Biochemist: Which surface does this 90-residue minibinder cover on its target, a zinc ribbon family protein from Tissierellia?

Target sequence: MSFFNIYVERENMDFYQPILCSFCGKYGRYEAYIEYHVLRFFCIPLFIVKKKFFAVSTCCNNVYLIKNREKGFMIKRKQGHNVFLLEKDLELLTENDCHGTEAAL

Starting binder: NNKKEKKLIKKLKKIKKKLKKLKKKKGSSKKIRKELDKILKEFLKVANAAEEAFKKNKKSKYIPEIIQLLIEIIEDMQRLYEELDRQEAQ

Computed backbone of the complex, before any changes:
Amino acid sequence: MSFFNIYVERENMDFYQPILCSFCGKYGRYEAYIEYHVLRFFCIPLFIVKKKFFAVSTCCNNVYLIKNREKGFMIKRKQGHNVFLLEKDLELLTENDCHGTEAAL
Amino acid sequence: NNKKEKKLIKKLKKIKKKLKKLKKKKGSSKKIRKELDKILKEFLKVANAAEEAFKKNKKSKYIPEIIQLLIEIIEDMQRLYEELDRQEAQ
């Protein structure tokens, strides 16, 4: 394995939004996460290459990409009380789509 | 002789030119990020090739120049990625 590599870390952003899920029809909530892609030299992190924001619905465990990056950054900065995630802000990911998001590097 | 090291320097200088051109480019942050990701992939290949060359020729006179180019490219890429994140956060 090379000395330079991309490392992926995930962090819960402590954001919870009650929903009536349009996918399964049950009540639940969105839980938001940030995923960091970090360039490393050995074990030394150099800089963040990419930040991805995700919402997971608790009712059906669907994973959504938060396309509205401004809202993602607001949530990360603990300004989530001013954020309401709309369906247009989200892109539903399948198991294959989650794997495909790594290919963006 | 130092054929591999000279080739690596040429590749690193080319990457640095691509980053300089990208710094001046106007357009959507998504398009610029896609190009920067391509440059990062190229950098990773060249940087790891440089390490393999150093293992084989630890006394090459080109090592300081290669290291300096690697550092400069890392700093340029870091600044570009940070600027893209700032633009997307607004």

Structural biologist: Binder helices 2 and 3 cover a hydrophobic patch formed by the target's loop residue Phe3 and strand residues Phe4, Leu46, Phe47 and Val49, and reach a target helix at Arg69 and Phe73. Every structure and binding outcome here comes from computation, not experiment.

Biochemist: The first trial pairs K55I in helix 2 with E88I in helix 3. What happens?

Structural biologist: Lys55 has no stable contact, while Glu88 lies against target Arg69 and Phe73, forming a salt bridge with the arginine. Predicted affinity decreases. Ile88 keeps the packing but cannot pair charges, a plausible cost, though K55I may contribute.

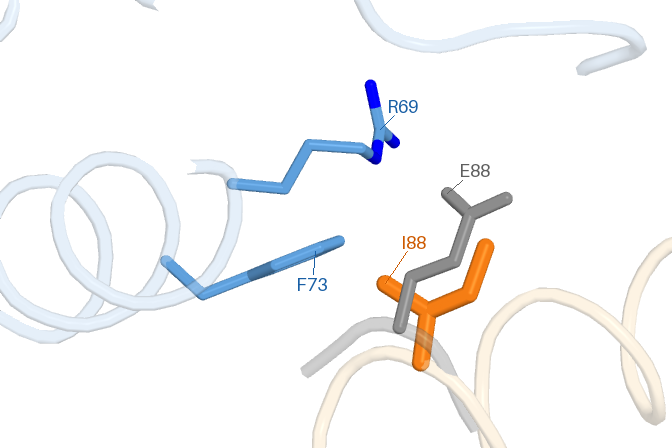
E88I beside target Arg69 and Phe73, with the old side chain gray, the new one orange and target residues blue. Throughout, dashed lines are the polar contacts of just the one model drawn; some don't hold up in repeat predictions, and the text doesn't count them.

Biochemist: What about E51K in helix 2 with M77I in helix 3?

Structural biologist: Glu51 touches target Phe3, and Met77 target Phe47. The variant scores far below the start. It has no reliable pose, so contacts cannot show whether charge reversal or branching matters more.

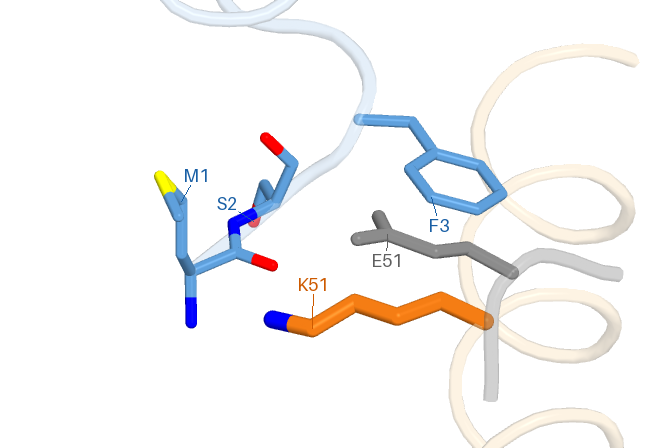
E51K near target Met1, Ser2 and Phe3.

Biochemist: And I67F with Q78K, both in helix 3?

Structural biologist: Ile67 lacks a steady partner, and Gln78 rests on target Phe47. The pair is predicted to boost binding, making this the parent sequence for subsequent changes. Lys78 keeps that contact, while Phe67 reaches target Phe3 and Phe41. Added aromatic packing probably helps, although neither change is tested alone.

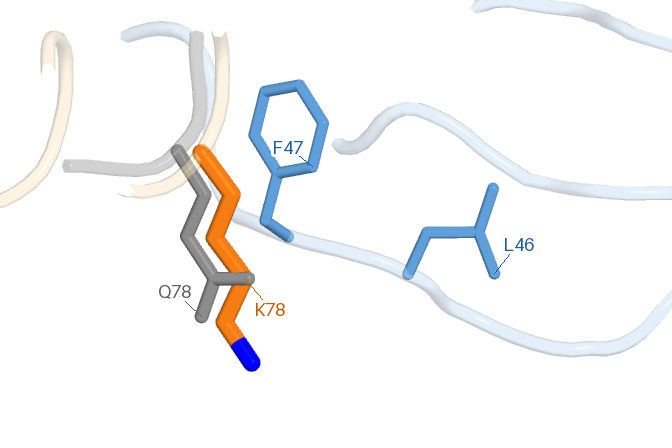
Q78K beside target Leu46 and Phe47.

Biochemist: How do A47S in helix 2 and L70M in helix 3 fare?

Structural biologist: Both original residues meet target Phe4. Predicted affinity increases, and both changes join the parent sequence. Ser47 and Met70 still touch that ring, and Met70 adds target Phe3, perhaps because flexible methionine can fit around both rings.

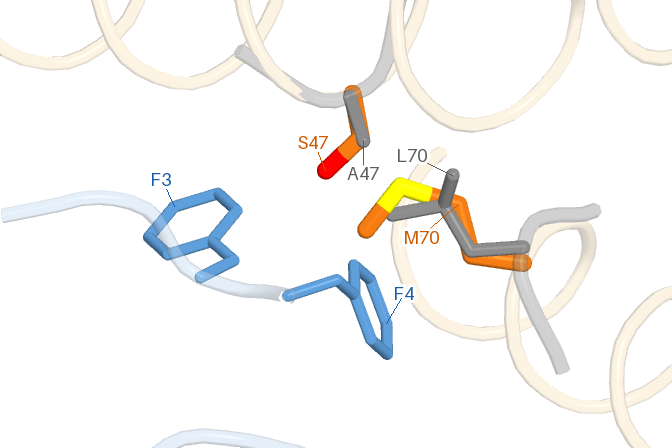
A47S and L70M with target Phe3 and Phe4.

Biochemist: What follows from S47T with Y81W in helix 3?

Structural biologist: Ser47 contacts target Phe4, while Tyr81 spans target Phe47 and Val49. This is expected to be a much weaker binder. The packing persists, and Trp81 hydrogen bonds to the backbone of target Val49, but binder Arg33 loses its own bond there. Extra bulk at either position may disturb the fit.

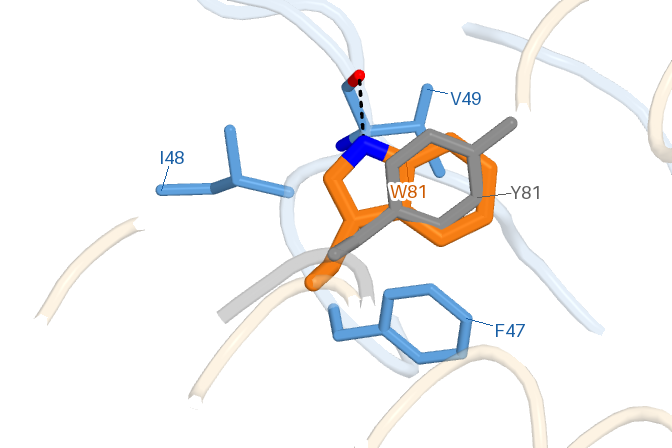
Y81W beside target Phe47, Ile48 and Val49.

Biochemist: Suppose the changes are L44A in helix 2 and I74Y in helix 3?

Structural biologist: Leu44 leans on target Phe4, and Ile74 sits among target Phe4, Leu46 and Phe47. Predicted affinity decreases sharply, and no dependable pose emerges. Alanine may leave a cavity, or tyrosine may overfill the hydrophobic center.

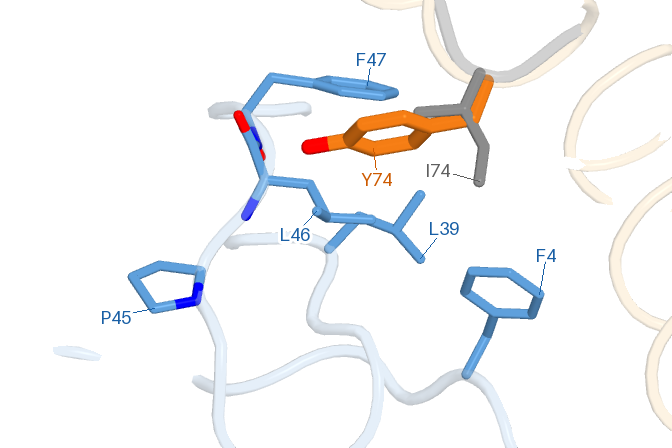
I74Y laid onto the parent's pose, with target Phe4, Leu39, Pro45, Leu46 and Phe47.

Biochemist: What about F43I in helix 2 with K78F?

Structural biologist: Phe43 touches target Phe4, and Lys78 target Phe47. The pair is expected to reduce affinity. Phe78 keeps its partner, but Ile43 has no lasting contact. Despite new contacts along helix 2, binder Ile74 loses target Leu46 and binder Met77 loses target Phe47, suggesting poorer central packing.

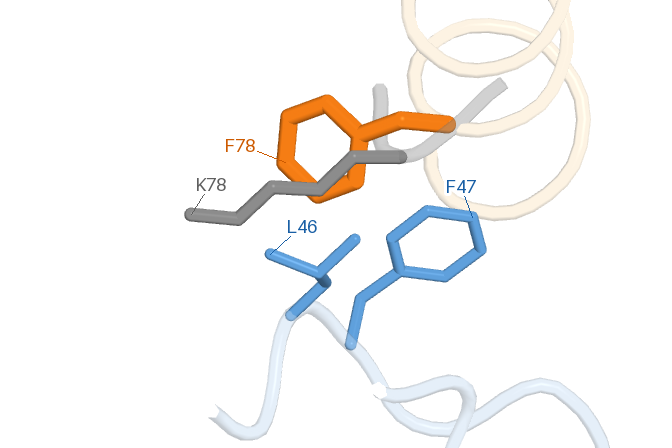
K78F next to target Leu46 and Phe47.

Biochemist: And F54L in helix 2 with D85A in helix 3?

Structural biologist: Phe54 lies on target Phe3, while Asp85 only grazes target Ile48 and Lys51. The variant scores about level with the parent sequence, which stays. Leu54 preserves the packing and Ala85 has no stable contact, so neither the ring nor the acid seems essential.

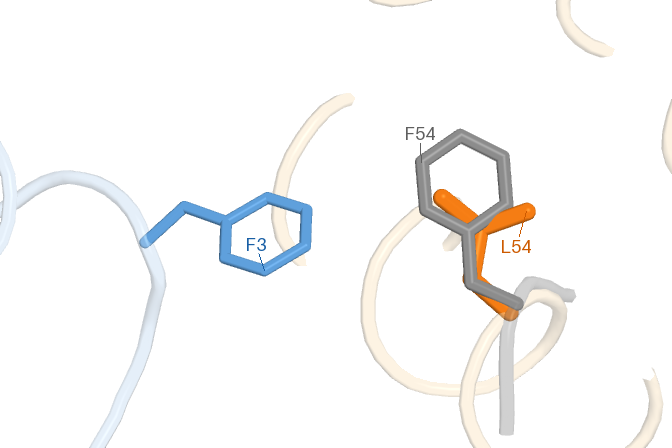
F54L beside target Phe3.

Biochemist: What do R33M and L40I do in helix 2?

Structural biologist: Arg33 hydrogen bonds to the backbone of target Val49, and Leu40 packs against that valine. Predicted affinity hardly moves, and neither change is kept. Ile40 retains the packing while Met33 disengages. A new salt bridge from binder Asp85 to target Lys51 may offset this and some lost packing at target Phe47.

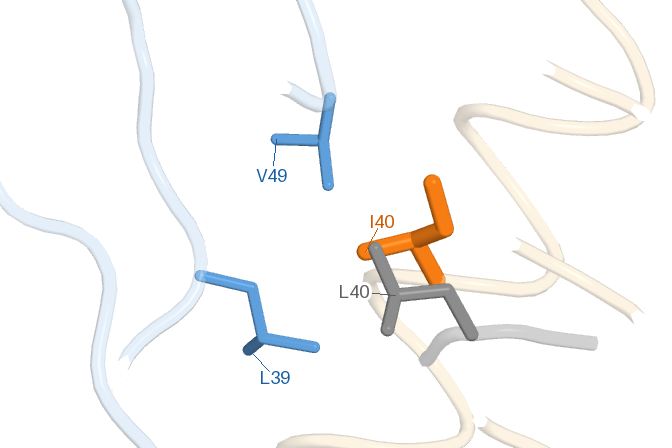
L40I with target Leu39 and Val49.

Biochemist: How about S47E with Y81H?

Structural biologist: Ser47 again starts against target Phe4, and Tyr81 against target Phe47 and Val49. These changes are predicted to diminish binding greatly. Glu47 gains hydrogen bonds to target Ser2 and the Phe3 backbone, but the pose shifts, and binder His81 and Arg33 both lose target Val49. The new bonds apparently cannot replace that hold on the strand.

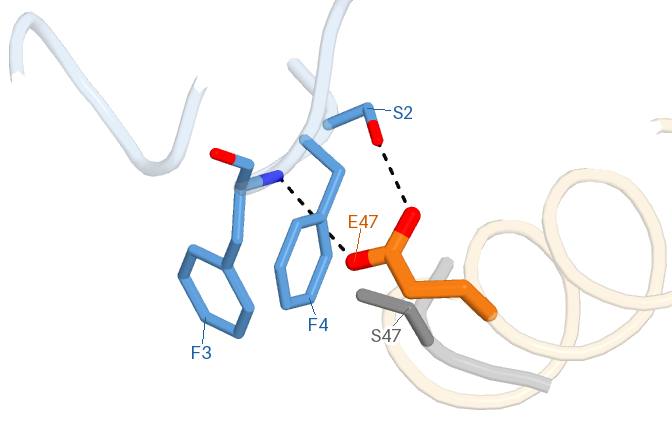
S47E near target Ser2, Phe3 and Phe4.

Biochemist: What if L40I comes with E51F?

Structural biologist: Leu40 meets target Val49. Glu51 touches target Ser2 and Phe3, hydrogen bonding to the latter's backbone. The variant scores below the parent sequence. Ile40 keeps its contact, while Phe51 sits on target Phe3 without the bond, and binder Phe54 and Phe67 lose that ring. Since L40I appears tolerated alongside R33M, E51F is the likelier cause.

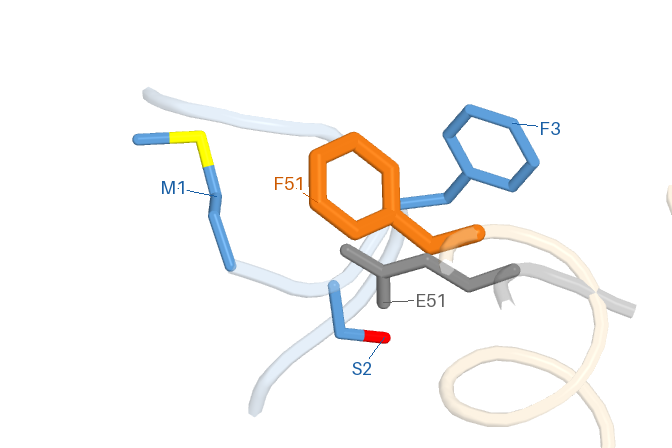
E51F beside target Met1, Ser2 and Phe3.

Biochemist: And D85E with A89P, toward the end of helix 3?

Structural biologist: Asp85 brushes target Ile48 and Lys51, and Ala89 makes a backbone hydrogen bond to target Arg77. Predicted binding is essentially unchanged, so the parent sequence stands. Glu85 forms a salt bridge with target Lys51, and Pro89 meets target Phe73 but lacks the hydrogen bond. Gains and losses may cancel.

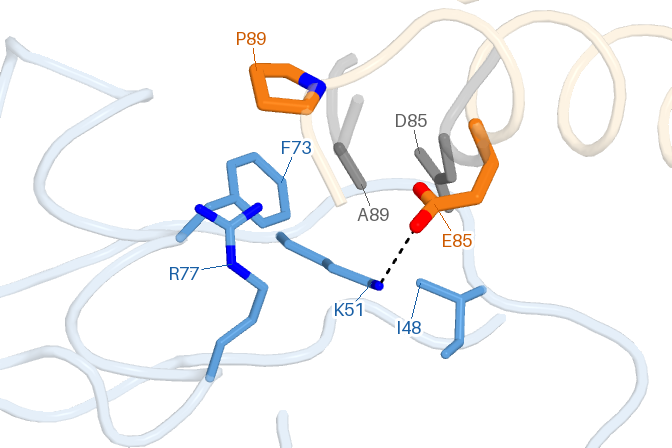
A89P and D85E with target Ile48, Lys51, Phe73 and Arg77.

Biochemist: What comes of R33M with E51D?

Structural biologist: Arg33 and Glu51 bond to the target backbone at Val49 and Phe3, respectively. Expected affinity stays about the same, and neither change carries forward. Met33 only skims the target, while Asp51 packs against target Met1 and Phe3. Binder Asp85 again pairs with target Lys51, possibly compensating.

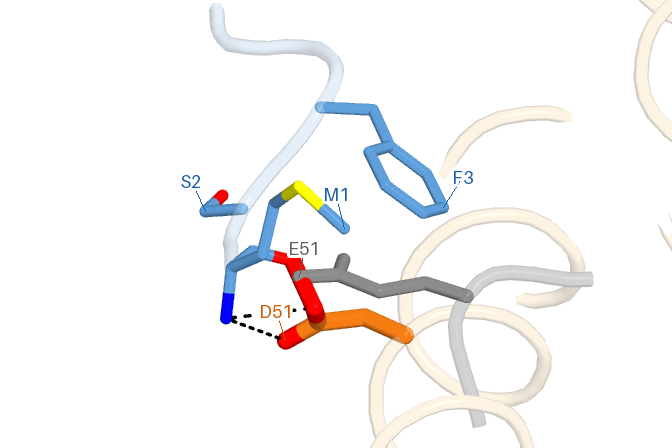
E51D near target Met1, Ser2 and Phe3.

Biochemist: How does L44E with K78D compare?

Structural biologist: Leu44 contacts target Phe4, and Lys78 target Phe47. This trial scores far below the parent sequence and gives no trustworthy pose. Burying carboxylates against hydrophobic rings is probably costly, because they must shed water without gaining a partner.

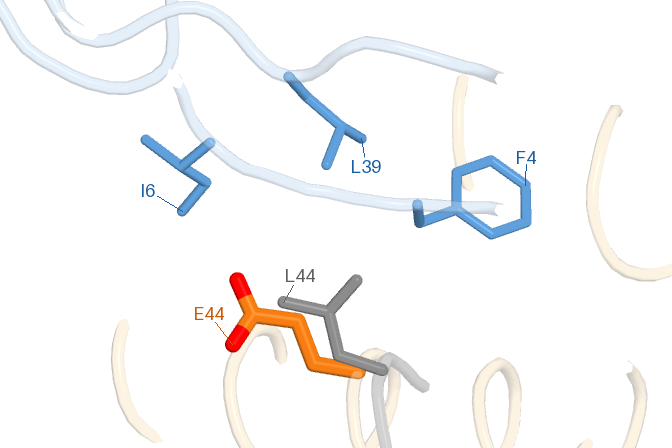
L44E with target Phe4, Ile6 and Leu39.

Biochemist: And M77R with D85S?

Structural biologist: Met77 rests on target Phe47, while Asp85 scarcely reaches the target. Predicted affinity decreases steeply, leaving the pose uncertain. Position 85 appears to tolerate alanine and glutamate, so I suspect the charge introduced at binder position 77.

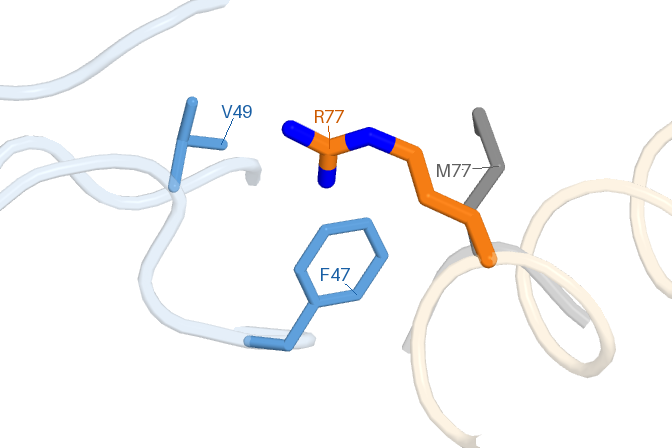
M77R laid onto the parent's pose, beside target Phe47 and Val49.

Biochemist: What about I71F and A89E in helix 3?

Structural biologist: Ile71 has no consistent contact, and Ala89 has its backbone bond to target Arg77. The pair is expected to enhance affinity and enters the parent sequence. Phe71 reaches target Phe4 and Phe41. Glu89 keeps the bond, touches target Phe73 and forms a salt bridge with target Lys51. Aromatic packing and charge pairing could both contribute.

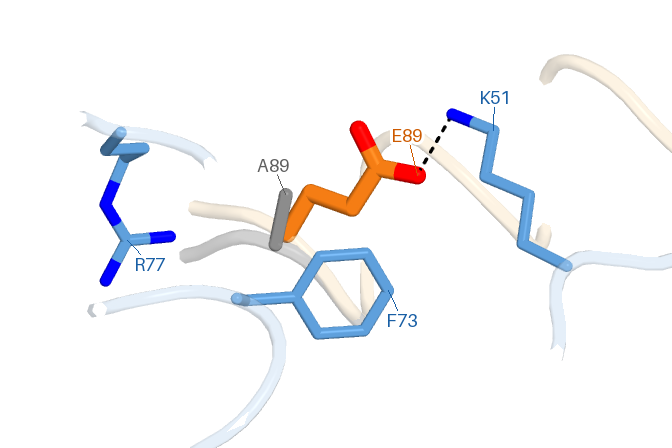
A89E with target Lys51, Phe73 and Arg77.

Biochemist: And F54L with M77L?

Structural biologist: Phe54 contacts target Phe3, and Met77 target Phe47. The variant scores about the same as the parent sequence and is not adopted. Each leucine keeps the corresponding contact, suggesting that another hydrophobic side chain can serve.

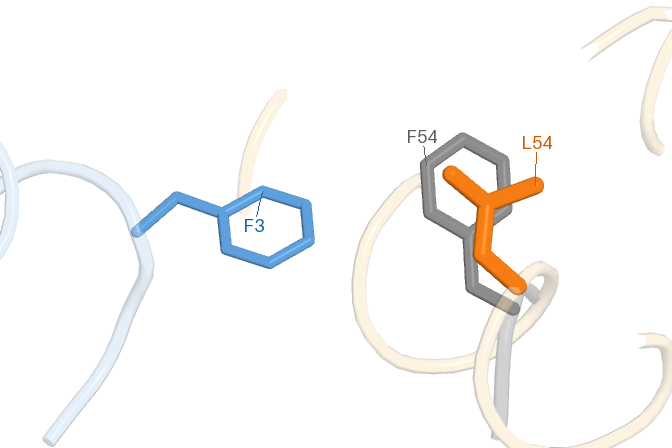
F54L against target Phe3.

Biochemist: Which design ranks best overall?

Structural biologist: The one carrying A47S, I67F, L70M, I71F, Q78K and A89E. It scores far above the start, with a confidently predicted interface.

Its sequence: NNKKEKKLIKKLKKIKKKLKKLKKKKGSSKKIRKELDKILKEFLKVSNAAEEAFKKNKKSKYIPEIFQLMFEIIEDMKRLYEELDRQEEQ

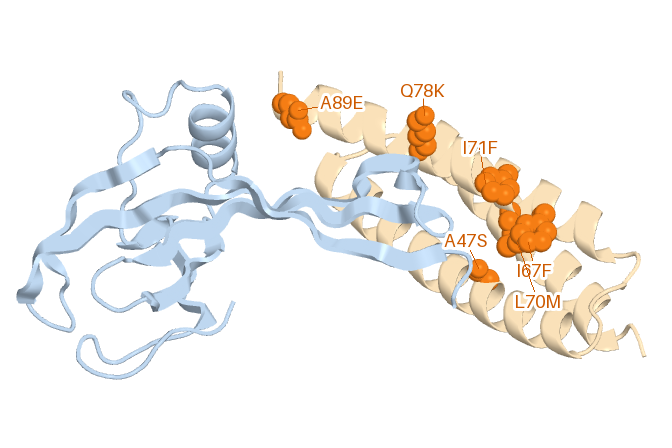
The final complex, with the target pale blue, the binder pale orange and side chains that differ from the start as orange spheres.

Biochemist: So what does this target want from a binder?

Structural biologist: The predictions favor broad hydrophobic coverage, though paired changes leave individual credit uncertain. Binder Phe43, Leu44, Phe67, Met70 and Phe71 cover the target's Phe3, Phe4 and Phe41 cluster, helped by phenylalanine or leucine at position 54. Binder Ile74, Lys78, Tyr81 and methionine or leucine at 77 surround target Phe47, while leucine or isoleucine at binder position 40 meets target Val49.

At the edges they favor acids: one at binder position 51 beside the target's N-terminus, and binder Glu88 and Glu89 pairing with target Arg69 and Lys51. Within the binder, they argue for keeping position 47 small and tyrosine at 81, and against charge at 44 or 77, shrinking 43 or 44, or enlarging 74.